# Substitutions in an antibody Fv against a Methanobrevibacter DUF4325 protein

The target was a DUF4325 domain-containing protein from Methanobrevibacter, or possibly one domain of it. The site was a largely helical surface mixing leucines with polar and charged residues.

Target: MVLIKLKEEFGVDLGSRSYAVKLFENLKNSSSKTTIDFEGIEFVSRSFSQEYLNSRLMADFEMEEINVPDAVRKMFNVVLKNNDIDMRY

Starting Fv: VH: EVQLVESGAEVKKPGSSVKVSCKASGDIFSSFDISWVRQAPGQGLEWMGGITPKSGTANYAQKFQGRVTITADESTSTAYMELSSLRSEDTAVYYCARVKDIKRFLLGSPPVMLVWGQGTTVTVSS VL: QSALTQPASVSGSLGQSVTISCTGSSSDIGDDNSVSWYQQHPGKAPNLMIYDALVTLGVSNRFSGSKSGNTASLTISGLQAEDEADYYCSSSNLSGIFVFGGGTKLTVL

Predicted structure:
Amino acid sequence: MVLIKLKEEFGVDLGSRSYAVKLFENLKNSSSKTTIDFEGIEFVSRSFSQEYLNSRLMADFEMEEINVPDAVRKMFNVVLKNNDIDMRY
Amino acid sequence: EVQLVESGAEVKKPGSSVKVSCKASGDIFSSFDISWVRQAPGQGLEWMGGITPKSGTANYAQKFQGRVTITADESTSTAYMELSSLRSEDTAVYYCARVKDIKRFLLGSPPVMLVWGQGTTVTVSS
Amino acid sequence: QSALTQPASVSGSLGQSVTISCTGSSSDIGDDNSVSWYQQHPGKAPNLMIYDALVTLGVSNRFSGSKSGNTASLTISGLQAEDEADYYCSSSNLSGIFVFGGGTKLTVL
């Protein structure tokens, strides 16, 4: 069992693709279930979200996400579904 | 890196059955679903059904309901597809595929077929 | 389940862009569906290129996917010889049911 608290590792603002890259590099060969705790995260960028979701899709180990704020959930949906993007922005 | 290795080619008579295996390597078998897709010569892809190995729950395309049985054996990391009452039009390449999603309860995202087996050719001839 | 409709073939010149359409009913290409795109070279298994709007790791960003109404689109820019292949769209629902399009043969001129 691996638990990663993103606020403790990267602060409240997940604004860089490199944070996702670093997160998954540290998990690349995990053989145990990994839990990613989003508690206290206030912002994710599009670039972080793209890298996170791609790495999450390709992961060969069991993962779960907990305490995902609505703002993070919305951005992940924007990146994955592209159905929530209002083209007027 | 996940690989799916399917059983060898088969030649079958009409009215018989075929059982194709799909063995996962380098992965935790219970962490993903398996789907079966076939492709007749010169034709497109056709989804047959799939299984969640952890629960043993299978689902089937309506076209194959009653003729196809999909099972999984966690102890050997192997899924199986059995198609009965074979006809000449069942001649096809049969693929298994590792199905993934970004956790449906987290993002509400339906699944995708991420990694495919090499395919098993099944020939049904009189 | 209803079939997804793709053009049987499309063609483009090296360096140009092409778009392949995939049209279905609202139950096949609606808000609760994911549309994915697969590339298949002759004699090979299909290969996942795009999952919804997410370009799969290791796939060139020359490939992009979009969805509007009941139509999904795959766009390939900067066409290269190795892009010549068959392309399939697929939709899936939250119950894990899949349907495929009939496939599109891309010819690079």

All structures and binding effects described here were predicted by computation, not measured in a laboratory. Residues are numbered sequentially along each chain.

Initially, heavy-chain CDR-H3 lay against target Leu53, Leu57, Met58 and Leu80, while light-chain CDR-L2 hydrogen-bonded to target Asn54 and Leu80 and formed a salt bridge with Lys81.

## Glycine in place of heavy-chain Leu106

Leu106, in CDR-H3, grazed target Glu65 and Arg73. Introducing glycine was neutral for predicted binding. The pose shifted and heavy-chain Phe105 settled against target Val68 and Arg73, perhaps offsetting the lost side chain.

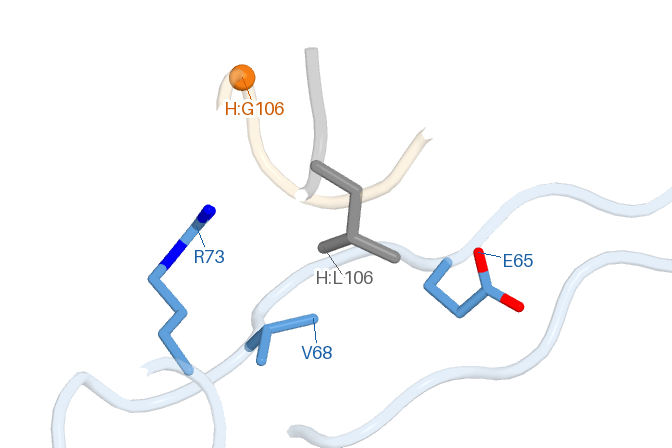
Glycine (orange) in place of heavy-chain Leu106 (gray), with target Glu65, Val68 and Arg73 (blue). Each close-up shows one of several predicted models, with close polar atoms joined by dashes; the text follows the consensus of the predictions, so the two can differ.

## Serine in place of heavy-chain Pro110

Pro110, also in CDR-H3, brushed target Lys81. Compared with the running best, the serine candidate was predicted to bind worse. Its pose was uncertain, but proline's rigid ring may have helped shape the loop.

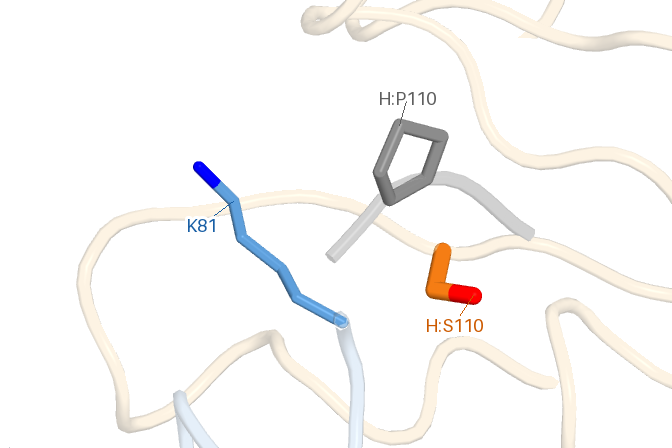
Serine in place of heavy-chain Pro110, with target Lys81.

## Proline in place of heavy-chain Ser109

Neighboring Ser109 lightly touched target Leu80 and Lys81. It became proline, and modelled binding suffered. No reliable pose emerged; proline may have restricted the backbone unsuitably here.

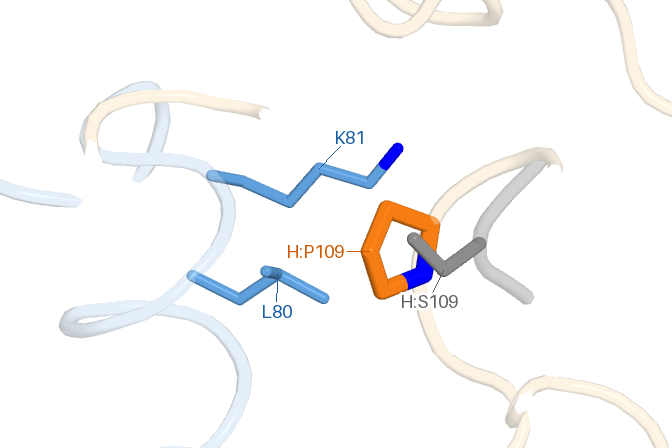
Proline in place of heavy-chain Ser109, overlaid on the earlier pose, with target Leu80 and Lys81.

## Tryptophan in place of light-chain Ser34, isoleucine in place of light-chain Ala53

Ser34, in CDR-L1, hydrogen-bonded to target Lys81. Ala53, in CDR-L2, bonded backbone to backbone with target Leu80 and touched Asn82. Against the running best, this candidate lost heavily on predicted affinity. It could not be placed confidently, and either larger side chain might have crowded the interface.

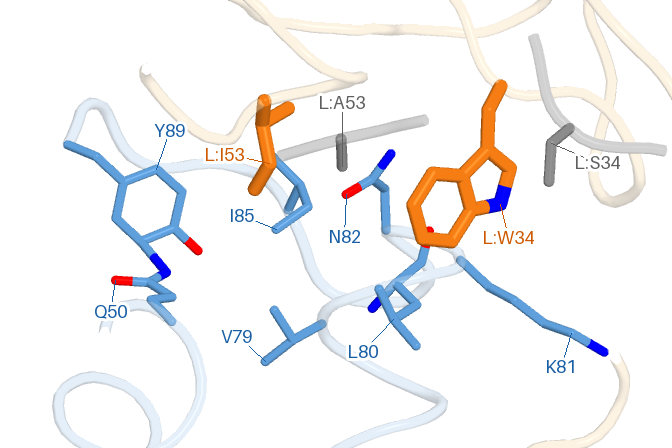
Tryptophan and isoleucine in place of light-chain Ser34 and Ala53, with target Leu80, Lys81 and Asn82.

## Phenylalanine in place of heavy-chain Ile102

Ile102, in CDR-H3, rested on target Leu53, Leu57 and Leu80. Phenylalanine was predicted to be strongly favorable, and this candidate became the running best. The ring kept all three leucines and reached target Arg56, while heavy-chain Ile28 gained target Phe61. The broader side chain probably covered this hydrophobic patch more fully.

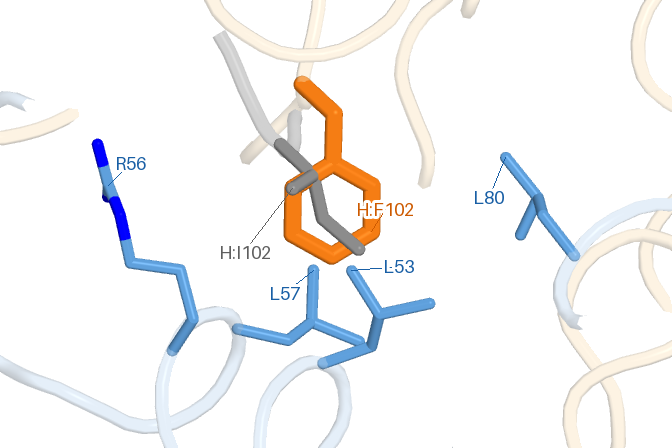
Phenylalanine in place of heavy-chain Ile102, with target Leu53, Arg56, Leu57 and Leu80.

## Isoleucine in place of heavy-chain Leu106, arginine in place of light-chain Thr56

Leu106 now lay against target Phe76, and Thr56, in CDR-L2, skimmed target Asn54 and Leu57. Together, the substitutions were a large setback for predicted binding. No dependable pose resulted. Isoleucine's branching near the backbone or arginine's bulk and charge could have been responsible.

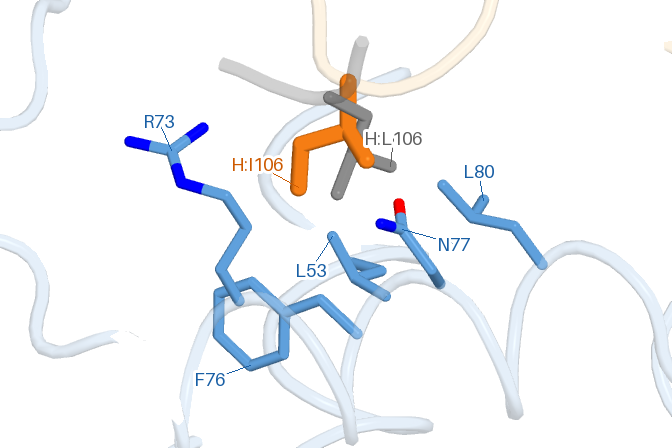
Isoleucine in place of heavy-chain Leu106, with target Arg73, Phe76 and Asn77.

## Glutamate in place of light-chain Ser34

In the running best, Ser34 made only faint contact with target Lys81. With glutamate, computed binding was far worse, and the pose was unresolved. Glutamate can pair with lysine, but its length or the cost of burying its charge may have outweighed that attraction.

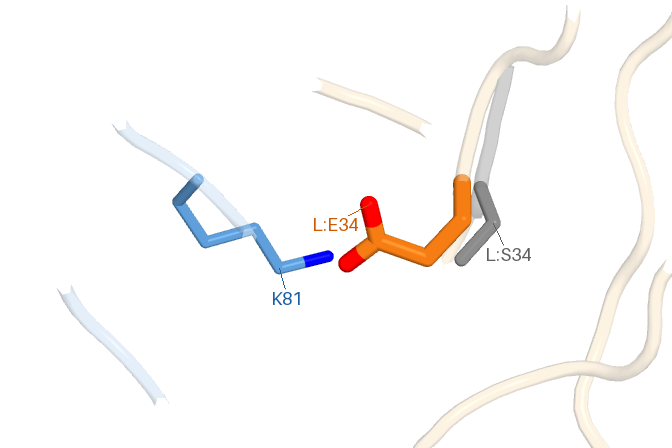
Glutamate in place of light-chain Ser34, overlaid on the earlier pose, with target Lys81.

## Methionine in place of heavy-chain Ile28

Ile28, in CDR-H1, leaned on target Phe61. Changing it to methionine had no net effect on predicted binding, so isoleucine stayed. Methionine touched both target Asp60 and Phe61, apparently adding little.

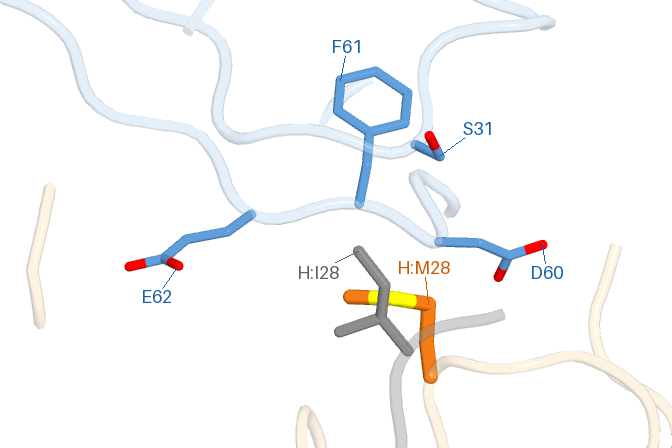
Methionine in place of heavy-chain Ile28, with target Asp60 and Phe61.

## Glycine in place of heavy-chain Phe105, asparagine in place of heavy-chain Leu114

In CDR-H3, Phe105 contacted target Tyr52, Leu53, Glu65 and Phe76 and made a backbone hydrogen bond to Arg73. Leu114 covered target Leu57 and Met58. This candidate fell far behind the running best on predicted affinity and had no trustworthy pose. Lost hydrophobic packing was a plausible cause, though the two effects could not be separated.

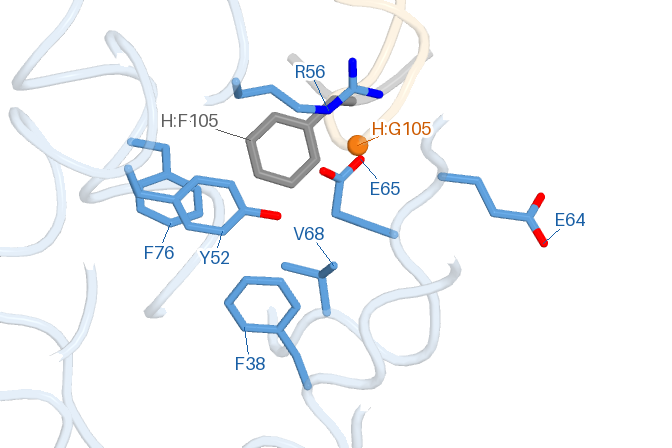
Glycine in place of heavy-chain Phe105, overlaid on the earlier pose, with target Tyr52, Glu65 and Phe76.

## Phenylalanine in place of heavy-chain Ser31, leucine in place of light-chain Val55

Ser31, in CDR-H1, just reached target Asp60, and the backbone of Val55, in CDR-L2, hydrogen-bonded to target Asn54. The pair was unfavorable for modelled binding. Phe31 met target Glu62 and Leu55 kept the bond, but heavy-chain Ile28 left target Phe61 and light-chain Ala53 left target Lys81. Either substitution might have disturbed that packing.

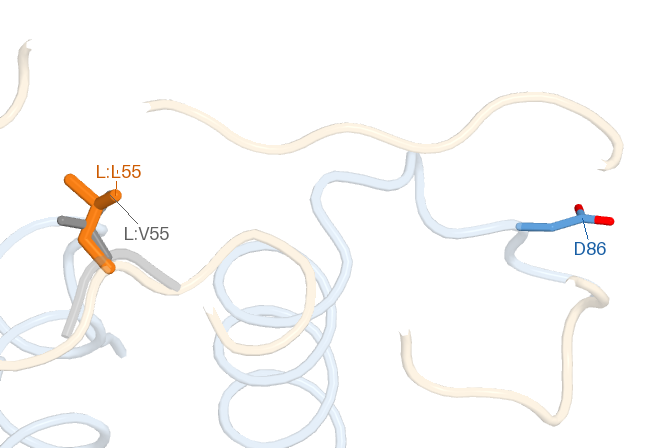
Leucine in place of light-chain Val55, with target Asp86.

## Aspartate in place of heavy-chain Phe105, valine in place of light-chain Thr56

Phe105 still sat among target Tyr52, Leu53, Glu65 and Phe76, while Thr56 grazed target Asn54 and Leu57. Introduced together, the substitutions improved predicted binding, and both were carried forward.

Asp105 kept the backbone bond to target Arg73 and hydrogen-bonded to the backbone of Glu65, despite the nearby negative charges of Glu64 and Glu65. Heavy-chain Leu106 gained target Tyr52 and Glu65, whereas Val56 only brushed target Asn54. Loop repacking may have helped, but neither substitution could be credited alone.

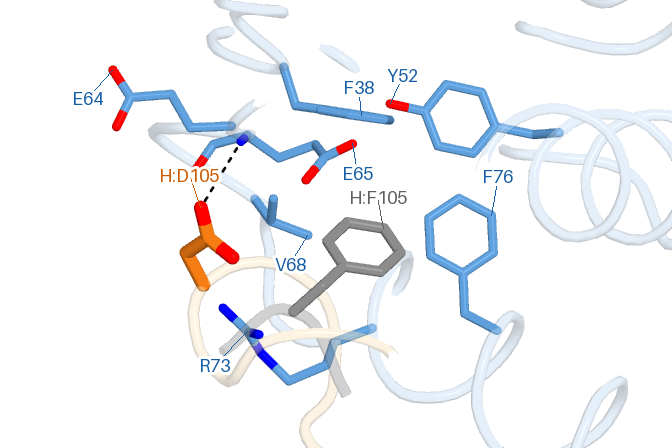
Aspartate in place of heavy-chain Phe105, with target Glu64, Glu65 and Arg73.

## Tyrosine in place of light-chain Val55

Val55 held target Asn54 through its backbone. Relative to the running best, the tyrosine candidate was predicted to bind worse. It kept that bond and added packing against target Gln50 and Arg88, so the contacts did not explain the decline.

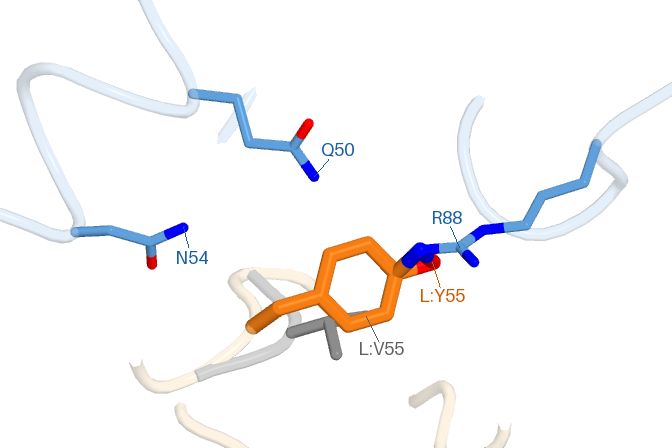
Tyrosine in place of light-chain Val55, with target Gln50, Asn54 and Arg88.

## Leucine in place of heavy-chain Asp105

Asp105 lay near target Glu64 and hydrogen-bonded to Glu65 and Arg73. Switching to leucine left computed binding about the same, so aspartate remained. Leucine packed against target Glu65 and Phe76 and retained the Arg73 bond. Relief of charge repulsion may have balanced the lost bond to Glu65.

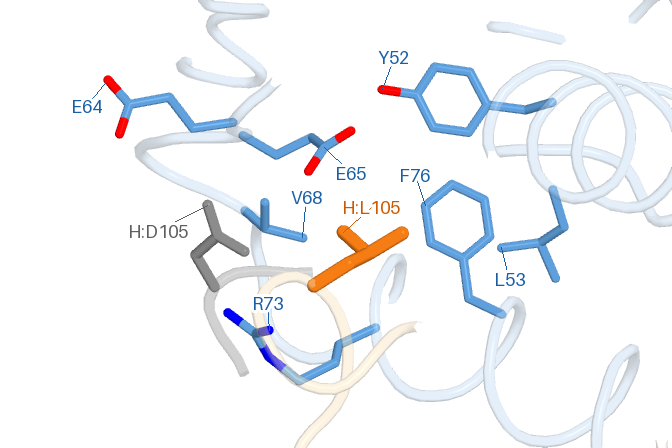
Leucine in place of heavy-chain Asp105, with target Glu65, Arg73 and Phe76.

## Leucine in place of heavy-chain Lys103

Lys103, in CDR-H3, had no consistent contact with the target. The leucine candidate won on predicted affinity and became the running best. Leu103 took over target Leu53 and Leu80 from heavy-chain Phe102, and light-chain Val56 gained target Leu57. A nonpolar side chain probably suited these leucines better than charged lysine did.

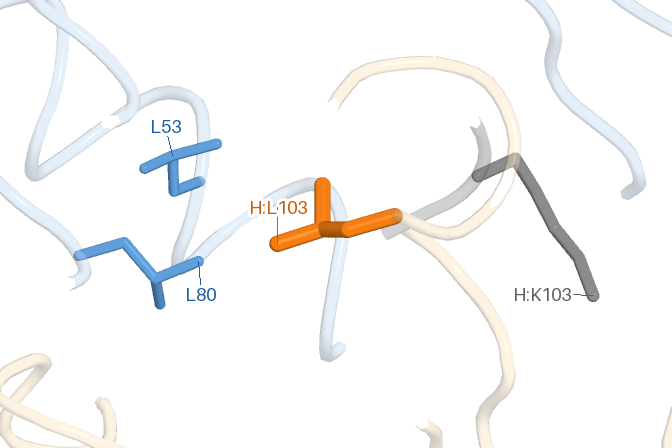
Leucine in place of heavy-chain Lys103, with target Leu53 and Leu80.

## Isoleucine in place of light-chain Leu57

Light-chain Leu57, in CDR-L2, lay against target Asn54 and Met58, with a backbone bond to Asn54. Isoleucine was unfavorable for predicted binding. Those contacts persisted, but heavy-chain Leu103 ceded target Leu80 to heavy-chain Phe102, and heavy-chain Leu106 lost target Glu65 and Phe76. The altered branching may have unsettled CDR-H3 indirectly.

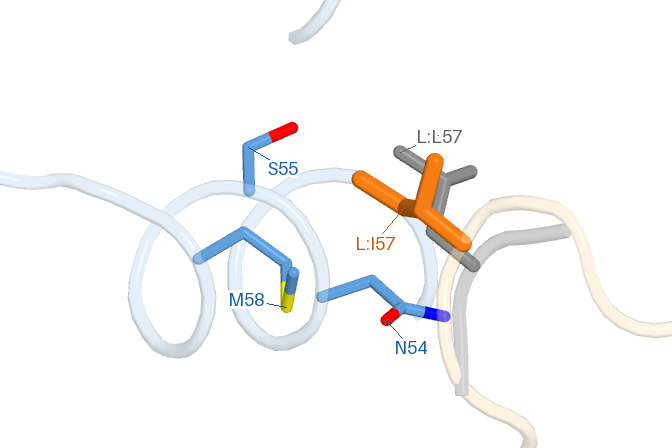
Isoleucine in place of light-chain Leu57, with target Asn54, Ser55 and Met58.

## Isoleucine in place of heavy-chain Leu106, aspartate in place of light-chain Val55

Leu106 touched target Glu65, Val68 and Phe76 and bonded through its backbone to Arg73, as Val55 did to target Asn54. The combination was a major setback for expected binding, and its pose was uncertain. Disrupted packing or a poorly accommodated charge could have contributed; isoleucine was never tried here alone.

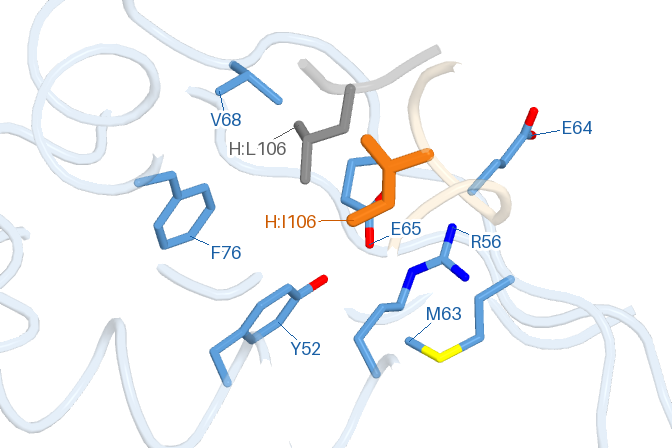
Isoleucine in place of heavy-chain Leu106, overlaid on the earlier pose, with target Glu65, Val68 and Phe76.

## Serine in place of light-chain Ala53

Ala53 shared a backbone hydrogen bond with target Leu80. Compared with the running best, serine gave worse predicted binding. It preserved that bond, packed against target Lys81 and hydrogen-bonded to its backbone, so the contacts left the loss unexplained.

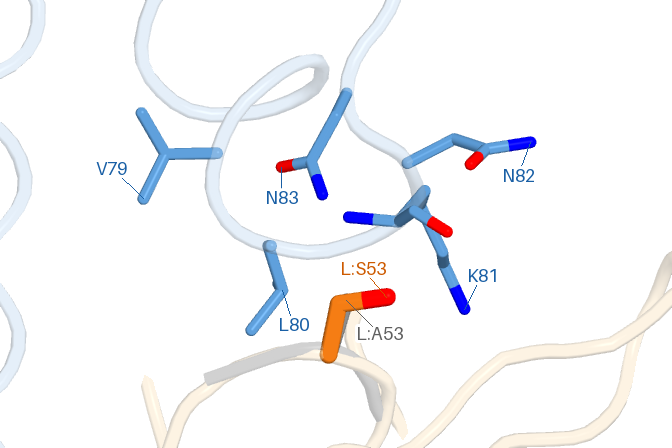
Serine in place of light-chain Ala53, with target Leu80, Lys81 and Asn82.

## The final design and what the target favored

The overall best carried phenylalanine in place of heavy-chain Ile102, leucine in place of heavy-chain Lys103, aspartate in place of heavy-chain Phe105 and valine in place of light-chain Thr56. It was predicted to bind far better than the start, with a confidently modelled interface.

Final Fv: VH: EVQLVESGAEVKKPGSSVKVSCKASGDIFSSFDISWVRQAPGQGLEWMGGITPKSGTANYAQKFQGRVTITADESTSTAYMELSSLRSEDTAVYYCARVKDFLRDLLGSPPVMLVWGQGTTVTVSS VL: QSALTQPASVSGSLGQSVTISCTGSSSDIGDDNSVSWYQQHPGKAPNLMIYDALVVLGVSNRFSGSKSGNTASLTISGLQAEDEADYYCSSSNLSGIFVFGGGTKLTVL

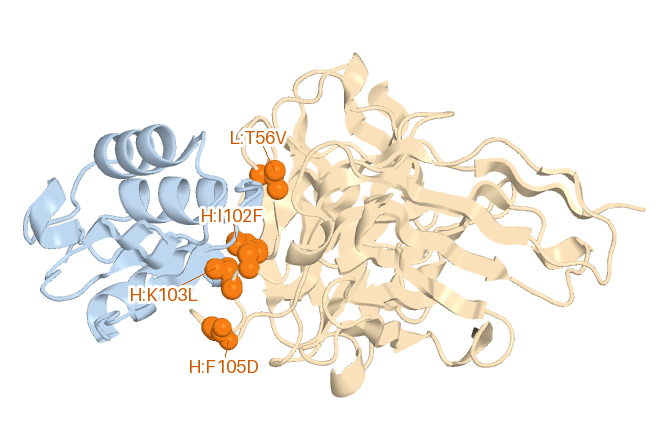
The final complex, with the target pale blue, the binder pale orange and the substituted side chains as orange spheres.

The predictions favored broad nonpolar coverage by heavy-chain CDR-H3: aromatic Phe102 on target Arg56 and Leu57, Leu103 on target Leu53 and Leu80, Leu106 and Leu107 around target Phe76, and Leu114 on target Leu57 and Met58. Heavy-chain Lys100 added hydrogen bonds to the target backbone, and position 105 accepted aspartate or leucine.

On the light-chain side, they favored small Ser34 and acidic Asp52 beside target Lys81, with Ala53, Val55 and Leu57 supplying backbone bonds to target Leu80 and Asn54. They argued against enlarging light-chain Ser34, Ala53 or Val55, changing the branching of light-chain Leu57, adding proline at heavy-chain position 109 or removing it at 110.